# Minibinder side chains against a Thermococcus Mrr domain

A surface that mixes aromatic and aliphatic side chains with charged ones poses a chemical problem: a binder must cover the oily parts without stranding polar groups away from water. The target here, a restriction endonuclease type IV Mrr domain-containing protein from Thermococcus, offered such a site, built mostly from helices. All structures and outcomes were computed, and no affinity measurement backs them.

Target sequence: MSPIKVKTLTRQIIALADELGFKAVPEYRTPDGTRIDVAILESEEKVLAIELEASFKWFPQRVLYDVVKAHRAGFPELWIVTPFKASPGWVLSYAEEIGLRVRLIDEKETLGELGTFLGRSVFLPGDQV

Starting minibinder, 78 residues: SALRAYLLKAIEIVKENRYSENFPDIAQDVSGKVLLLVGSEMDMEKTEEFMRKSNEAGADADKVIALYRETLREVDAQ

The predicted pose of the binder on its target:
Amino acid sequence: MSPIKVKTLTRQIIALADELGFKAVPEYRTPDGTRIDVAILESEEKVLAIELEASFKWFPQRVLYDVVKAHRAGFPELWIVTPFKASPGWVLSYAEEIGLRVRLIDEKETLGELGTFLGRSVFLPGDQV
Amino acid sequence: SALRAYLLKAIEIVKENRYSENFPDIAQDVSGKVLLLVGSEMDMEKTEEFMRKSNEAGADADKVIALYRETLREVDAQ
């Protein structure tokens, strides 16, 4: 993912979150002095941490670092946005152990998934038929 | 501490496996565990530093051992 695409996607995430009534904070500063690429908040409640990772398949320690960072910052869910859809087995195992929901999201699917996630419509069972 | 104890073990694991065909995977797994322990016992500045140096070390056993020894010294200095 190029730096220009990262900046464009970040702007689009902020715009979508704002449209849906959420606050998106780019370069969110944590109490530990770290920064999260985009933090999504609802009335000051931490909803979602988003990290934009272009090369994680050659840098798995970076993925683990992102998990530690989001967990210590108190987020309940972390999305790692990457052009690579590697198996997240070891990441998911660690995340379950510490109580953090982690998803690897394709760059192209990020806005659609975010809209669904933040839309939070309650579906009645019949609506899925 | 759990980090200190594991670092001593991690150094031995790397020494024992440095010529294994599986060494890159072994080093990655061991360094991942060290990173999690650093994240639980040290500040995030040290955690980020370890992550960066671990990536730079890759599968170079000498660099990996040097990183673990450096981290051990930092633990003892707290």
């Amino acid at each position: 993912m190029s730096p220009i695409k990262v900046k464009t996607l970040t702007r689009q995430i902020i715009a979508l979150a704002d449209e849906l009534g959420f606050k998106a904070v780019p370069e969110y500063r944590t109490p530990d002095g770290t920064r999260i690429d985009v933090a999504i908040l609802e009335s000051e409640e931490k909803v979602l941490a988003i990290e934009l990772e272009a090369s994680f398949k050659w840098f798995p320690q970076r993925v683990l670092y992102d998990v530690v960072k989001a967990h210590r910052a108190g987020f309940p869910e972390l999305w790692i946005v990457t052009p690579f859809k590697a198996s997240p087995g070891w990441v998911l195992s660690y995340a379950e152990e510490i109580g953090l929901r982690v998803r690897l999201i394709d760059e192209k699917e990020t806005l659609g998934e975010l809209g669904t996630f933040l839309g939070r419509s309650v579906f009645l069972p019949g609506d899925q038929v | 501490s759990a980090l200190r104890a594991y670092l001593l073990k991690a150094i031995e694991i790397v020494k024992e496996n440095r010529y294994s065909e599986n060494f890159p995977d072994i080093a990655q797994d061991v360094s991942g565990k060290v990173l999690l322990l650093v994240g639980s016992e040290m500040d995030m500045e040290k955690t980020e530093e370890f992550m960066r140096k671990s990536n730079e070390a890759g599968a170079d056993a000498d660099k990996v051992i040097a990183l673990y020894r450096e981290t051990l010294r930092e633990v003892d200095a707290q």

Each variant was compared with the template, the best design at that point.

## Helix 2 and the turn into helix 3

For p.Leu36Tyr, in binder helix 2, the predicted effect was negative. Leucine had rested against target Tyr94, whereas the variant could not be placed reliably. A rigid phenol ring may have fitted that space poorly, and Leu36 stayed.

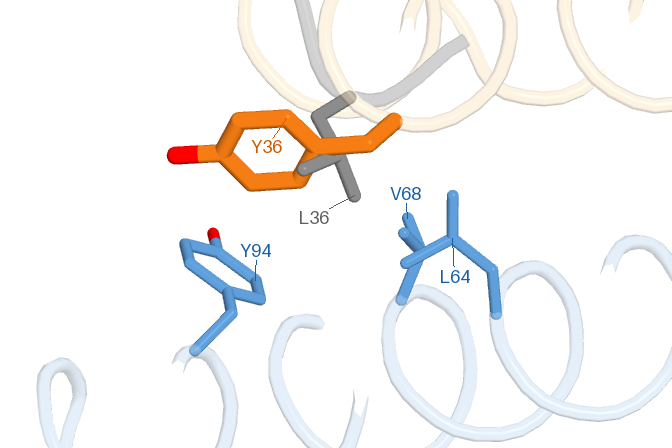
The p.Leu36Tyr replacement, old side chain gray and new orange, with target Leu64, Val68 and Tyr94 in blue. Here and below, any dashes link polar atoms that lie close in one sampled model; the text counts only contacts that most of the models share.

The pair p.Asp43Ser + p.Glu48Gly, in the loop and helix 3 respectively, had a positive predicted effect and became the template. Asp43 had lacked a steady partner, while Ser43 grazed target Arg72; Gly48 kept little of glutamate's packing against target Tyr65. Binder Met51 and Arg52 gained contact with target Trp58, though Ser54 lost its hydrogen bond to target Gln61. Helix 3 may have settled differently, but neither replacement could be credited alone.

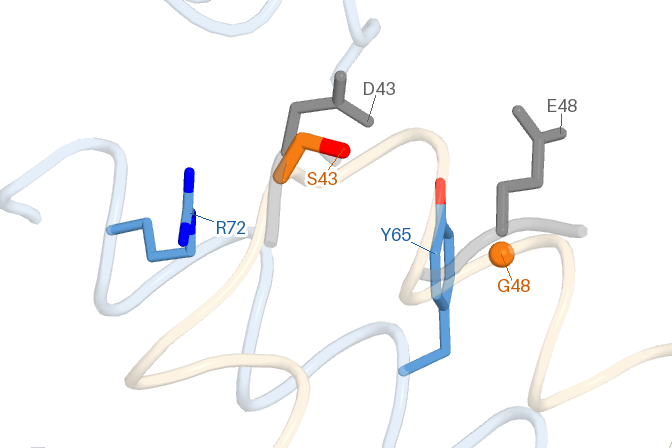
The p.Asp43Ser + p.Glu48Gly pair with target Tyr65 and Arg72.

With p.Leu36Arg, the predicted effect was strongly negative. In this template the leucine lay against target Leu64, Trp90 and Tyr94, and arginine gave no dependable binding arrangement. Its charge was probably ill suited to those hydrophobic neighbours.

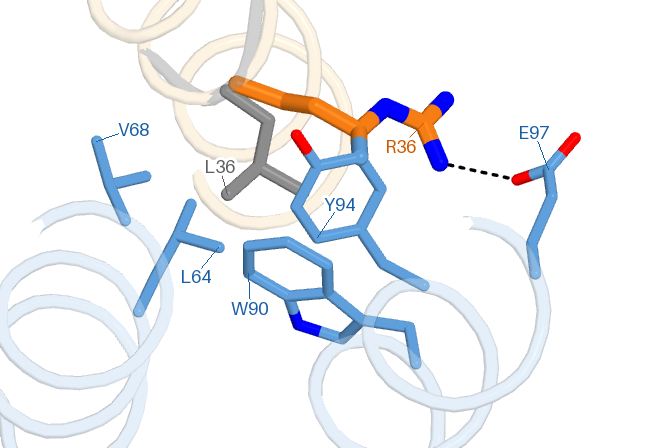
The p.Leu36Arg replacement among target Leu64, Val68, Trp90, Tyr94 and Glu97.

A strongly positive predicted effect followed p.Ser40Leu in helix 2, and it was carried forward. Serine had made no consistent contact, whereas leucine reached target Ile98, plausibly extending the buried hydrophobic surface. Binder Lys33 also met target Tyr94 and Ser54 regained its bond to target Gln61, although Leu36 left target Leu64.

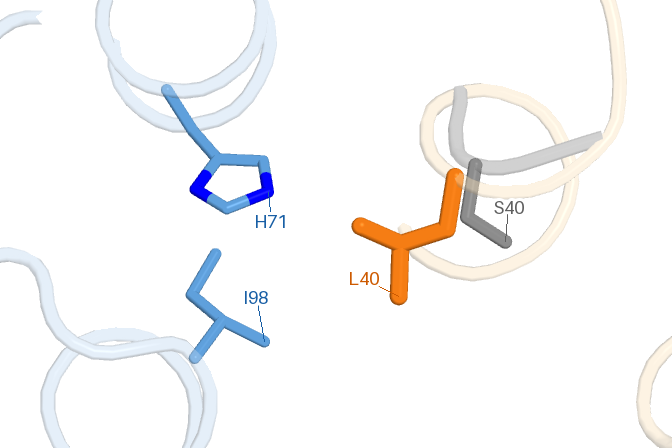
The p.Ser40Leu replacement beside target His71 and Ile98.

## Along the target's Pro60–Arg72 helix

For p.Met44Pro, early in helix 3, the predicted effect was strongly negative. Methionine had nestled among target Asp32, Thr34, Tyr65, Val68, Lys69 and Arg72; the variant's placement was uncertain. Proline presumably could not fill the space occupied by that long, flexible side chain.

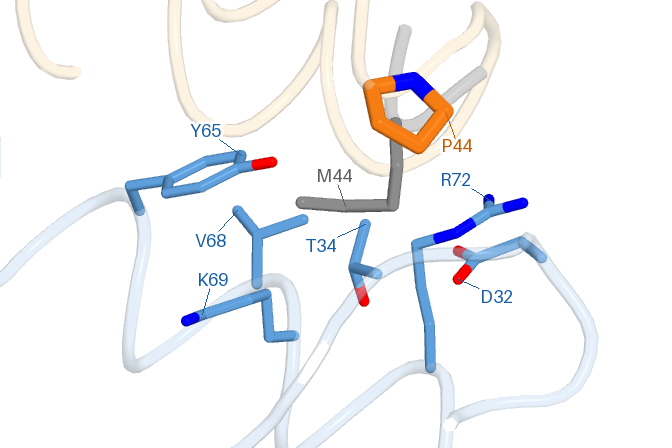
The p.Met44Pro replacement with target Asp32, Thr34, Tyr65, Val68, Lys69 and Arg72.

Combining p.Gly32Ile + p.Met51Gln, in helices 2 and 3, had a large negative predicted effect. Gly32 had skimmed target Leu64 and Trp90, and Met51 had lain against target Trp58, Gln61, Arg62 and Tyr65. No trustworthy complex emerged, leaving crowding by isoleucine and the polarity of glutamine as possible causes.

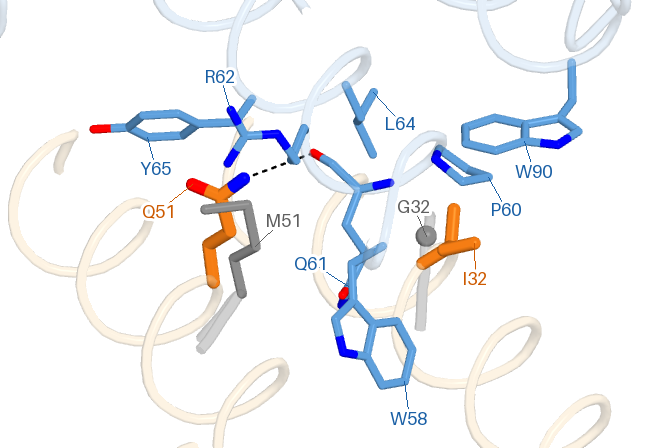
The p.Gly32Ile + p.Met51Gln pair with target residues including Trp58, Leu64, Tyr65 and Trp90.

The predicted effect of p.Leu35Lys + p.Met51Glu was strongly negative. Leu35, in helix 2, had shared target Gln61 with Met51 as a packing partner, and the variant could not be positioned with confidence. Burying either new charge may have been costly.

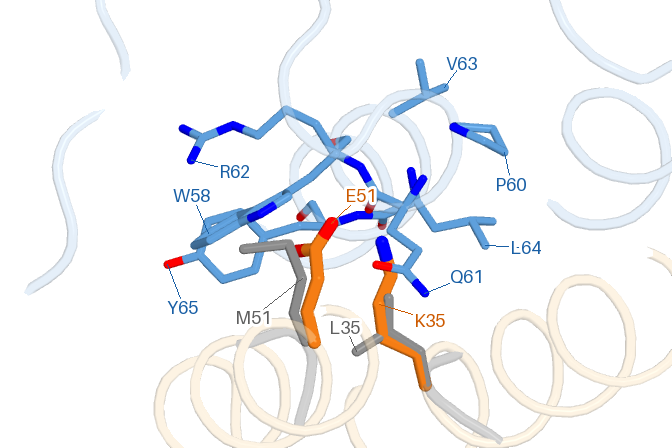
The p.Leu35Lys + p.Met51Glu variant laid onto the template's pose, near target Trp58, Gln61, Arg62 and Tyr65.

In helix 2, p.Gly39Ser produced a strongly negative predicted effect. Serine preserved glycine's backbone hydrogen bond to target Arg72 and added contact with target Val68, while binder Leu36 reached target Leu64. However, binder Lys33 lost target Tyr94, Leu40 lost target Ile98, and Met42 lost its backbone bond to target Arg72. Even a small side chain seemed to disturb the helix's seating.

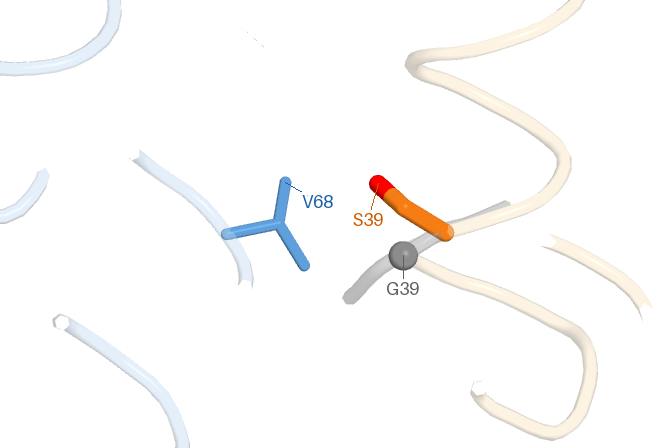
The p.Gly39Ser replacement next to target Val68.

For p.Leu35Gln + p.Asn55Met, the predicted effect was large and negative. Gln35 traded leucine's packing against target Gln61 for a hydrogen bond to its backbone, while position 55 in helix 3 stayed against target Trp58. Binder Leu36 gained target Leu64, but Met51 lost target Trp58 and Ser54 its bond to target Gln61. The new polar contact apparently did not repay those losses.

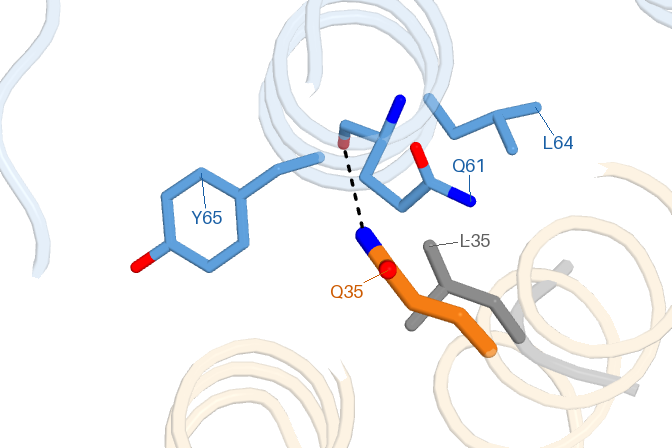
The p.Leu35Gln replacement with target Gln61, Leu64 and Tyr65.

The variant p.Leu36Phe + p.Met44Gly had a strongly negative predicted effect. It altered a partner of target Tyr94 and removed the side chain that had reached from target Asp32 to Arg72, leaving no reliable model of the complex. A cavity at position 44 was a plausible cause, though phenylalanine could also have contributed.

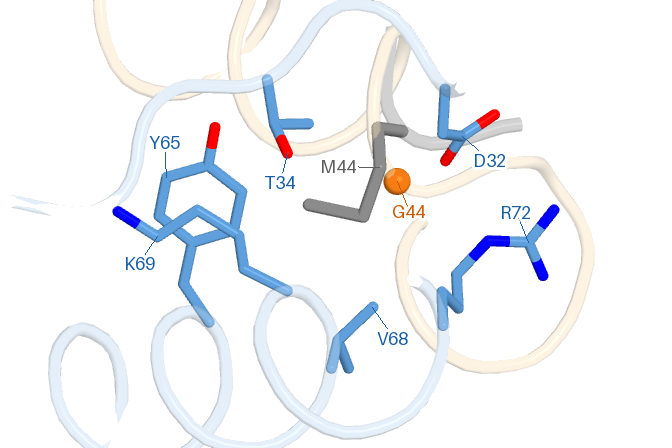
The p.Met44Gly replacement amid target Asp32, Thr34, Tyr65, Val68, Lys69 and Arg72.

## From target Trp90 across to Trp58

With p.Asp29Gln in helix 2, the predicted effect was positive, and the replacement joined the template. Aspartate had both touched and hydrogen-bonded to target Trp90. Glutamine kept the packing and exchanged that bond for a backbone-mediated one with target Tyr94. A longer, neutral side chain may have suited this aromatic edge better.

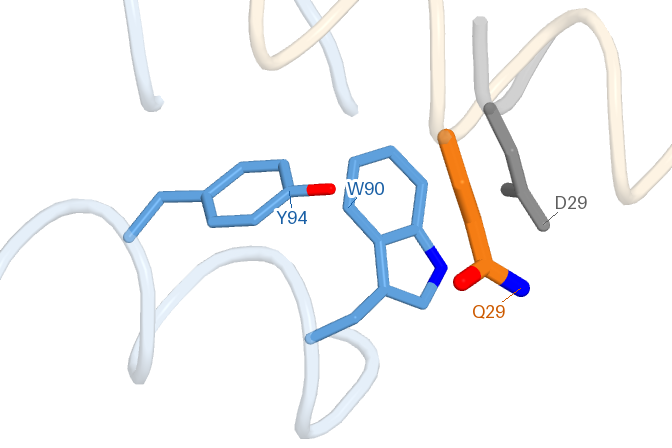
The p.Asp29Gln replacement beside target Trp90 and Tyr94.

A strongly negative predicted effect came with p.Lys33Gln + p.Met51Glu. Lys33, in helix 2, had leaned on target Tyr94 and formed a salt bridge with target Glu97, which neutral glutamine could not reproduce. The variant had no secure placement. Glu51, facing target Trp58 and Tyr65, was again suspect but was never tested alone.

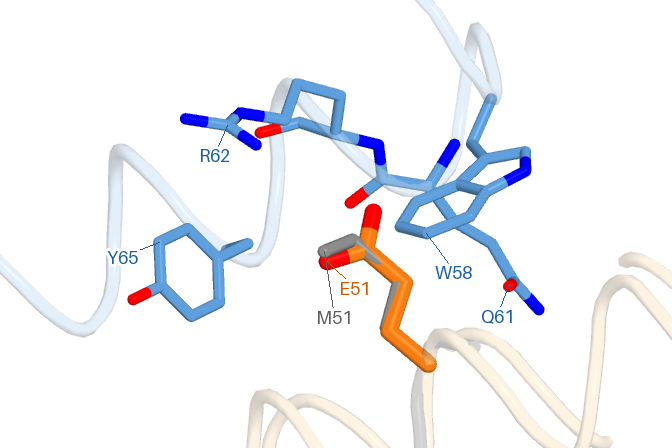
The p.Met51Glu replacement, with the variant laid onto the template's pose, near target Trp58, Gln61, Arg62 and Tyr65.

The predicted effect of p.Gly39Ala + p.Asn55Asp was strongly negative. Like serine, Ala39 touched target Val68 and retained the backbone bond to target Arg72, while binder Met42 lost its own. Asp55 gave up asparagine's contact with target Trp58 and hydrogen bond to target Gln61. Binder Met51 also left target Arg62, and Arg52 left target Trp58. Added bulk, added charge or both could have been responsible.

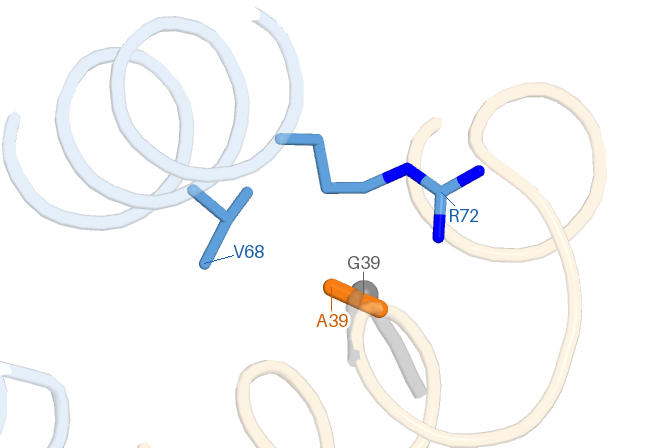
The p.Gly39Ala replacement with target Val68 and Arg72.

Together, p.Leu40Pro + p.Met51Ile had a large negative predicted effect. Position 40 switched from target Ile98 to His71, and Ile51 kept only target Tyr65 of methionine's partners. Binder Leu35 and Leu36 gained target Leu64, but Gln29 lost its bond to target Tyr94. Proline may have distorted helix 2, and branched isoleucine probably lacked methionine's reach.

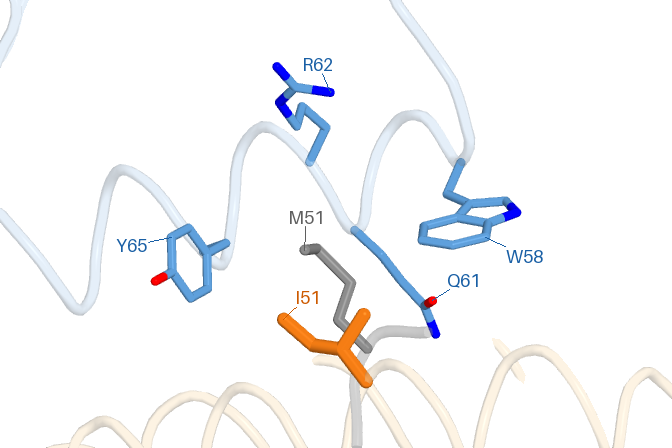
The p.Met51Ile replacement among target Trp58, Gln61, Arg62 and Tyr65.

For p.Lys33Tyr + p.Thr47Leu, the predicted effect was roughly neutral, so the template stood. Tyr33 remained against target Tyr94, with a hydrogen bond to target Glu97 in place of the salt bridge. In helix 3, Leu47 kept threonine's contact with target Tyr65 and added Val68. Binder Met42 lost its bond to target Arg72, and the gains and losses may have cancelled.

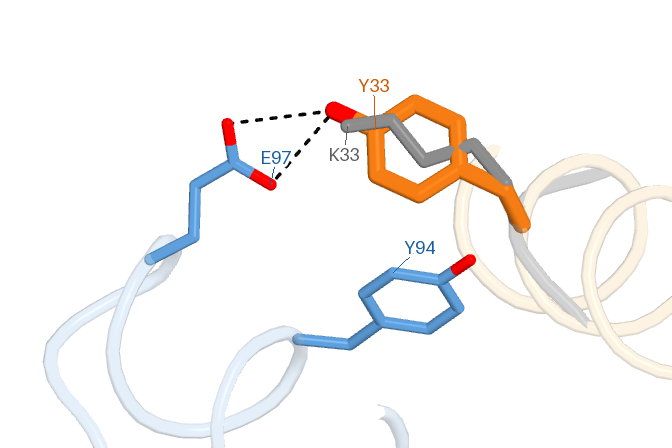
The p.Lys33Tyr replacement beside target Tyr94 and Glu97.

In helix 3, p.Arg52Tyr made little predicted difference and was not retained. Either side chain lay against target Trp58, suggesting that both supplied adequate surface. Binder Leu35 gained target Leu64, while Ser54 and Asn55 lost their hydrogen bonds to target Gln61.

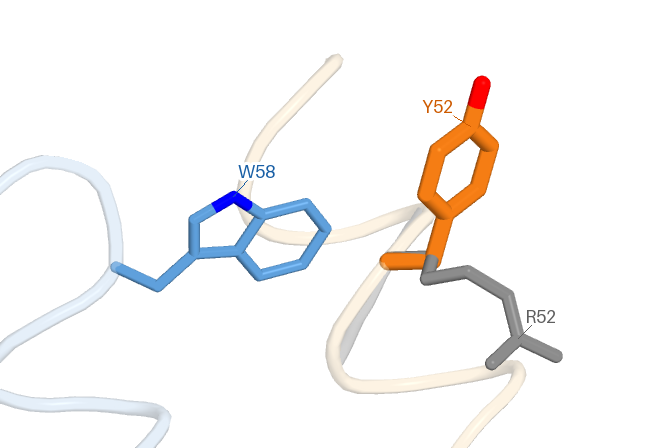
The p.Arg52Tyr replacement next to target Trp58.

The predicted effect of p.Asn55Phe was essentially neutral, and asparagine stayed. Phenylalanine met target Phe59 instead of Trp58, and binder positions 54 and 55 stopped hydrogen-bonding to target Gln61. The aromatic contact and a new backbone-mediated bond between binder Gln28 and target Gln61 may have compensated.

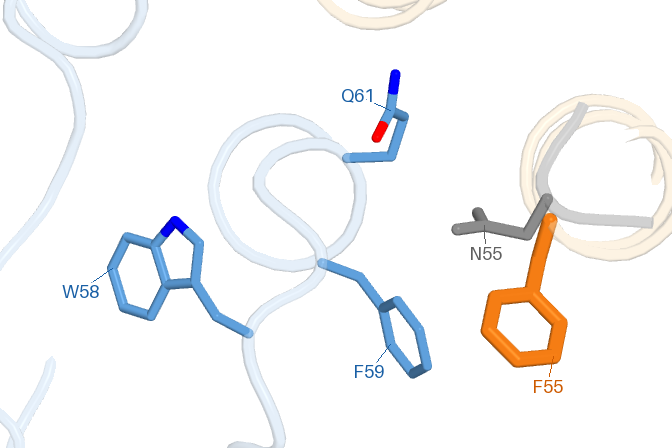
The p.Asn55Phe replacement with target Trp58, Phe59 and Gln61.

With p.Leu36Pro, the predicted effect was negative. Leucine had bridged target Tyr94 and Ile98, whereas proline only brushed target Val68, and binder Met42 lost its bond to target Arg72. Proline also tends to disrupt helices. Taken with tyrosine and arginine, this suggested that position 36 favored leucine's shape as well as its hydrophobicity.

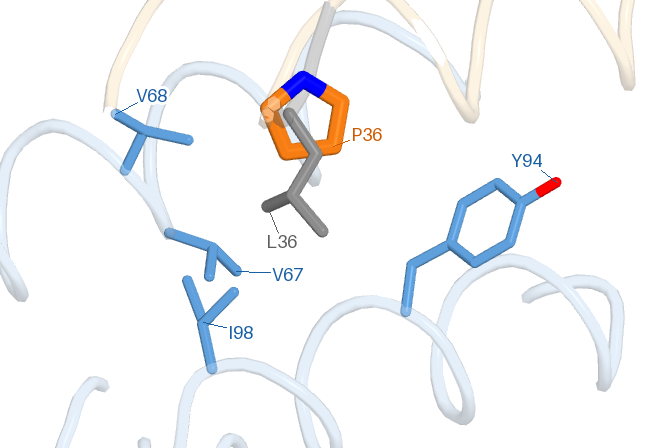
The p.Leu36Pro replacement among target Val67, Val68, Tyr94 and Ile98.

## The whole interface

The best design carried p.Asp29Gln + p.Ser40Leu + p.Asp43Ser + p.Glu48Gly. Relative to the start, the predicted effect was strongly positive, and the interface was modelled with confidence.

Final sequence: SALRAYLLKAIEIVKENRYSENFPDIAQQVSGKVLLLVGLEMSMEKTGEFMRKSNEAGADADKVIALYRETLREVDAQ

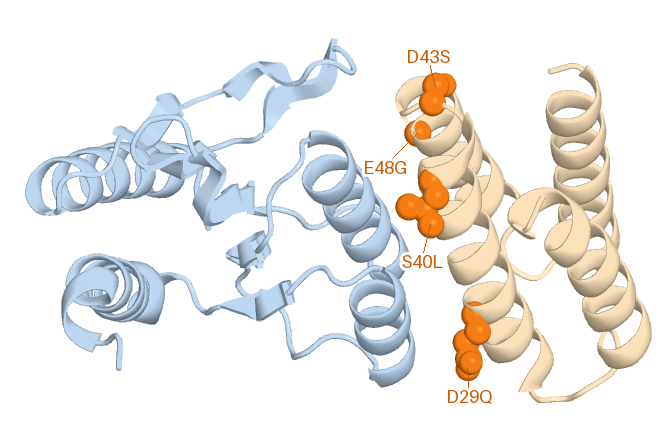
The final complex, target pale blue and binder pale orange, with side chains that differ from the start as orange spheres.

The predictions favored a hydrophobic face spread over binder helices 2 and 3. Leu36 and Leu40 covered the target's Tyr94–Ile98 patch, flexible Met44 filled the space around target Tyr65 and Val68, and Gly39 apparently allowed close backbone approach to target Arg72. Nonpolar Leu35 and Met51 also appeared important around target Gln61, although they were replaced only in pairs.

At the binder's edges, the predictions favored glutamine over aspartate at position 29, and Ser43 with Gly48 over the acidic pair. Aromatic side chains were tolerated without benefit at 52 and 55, and at 33 alongside Leu47. The choices to avoid, by these predictions, were a side chain at 39, tyrosine or arginine at 36, and proline at 36 or 44. On paired evidence, the same caution applied to bulk at 32, proline at 40, glycine at 44, aspartate at 55, and polar or charged residues at 35 and 51.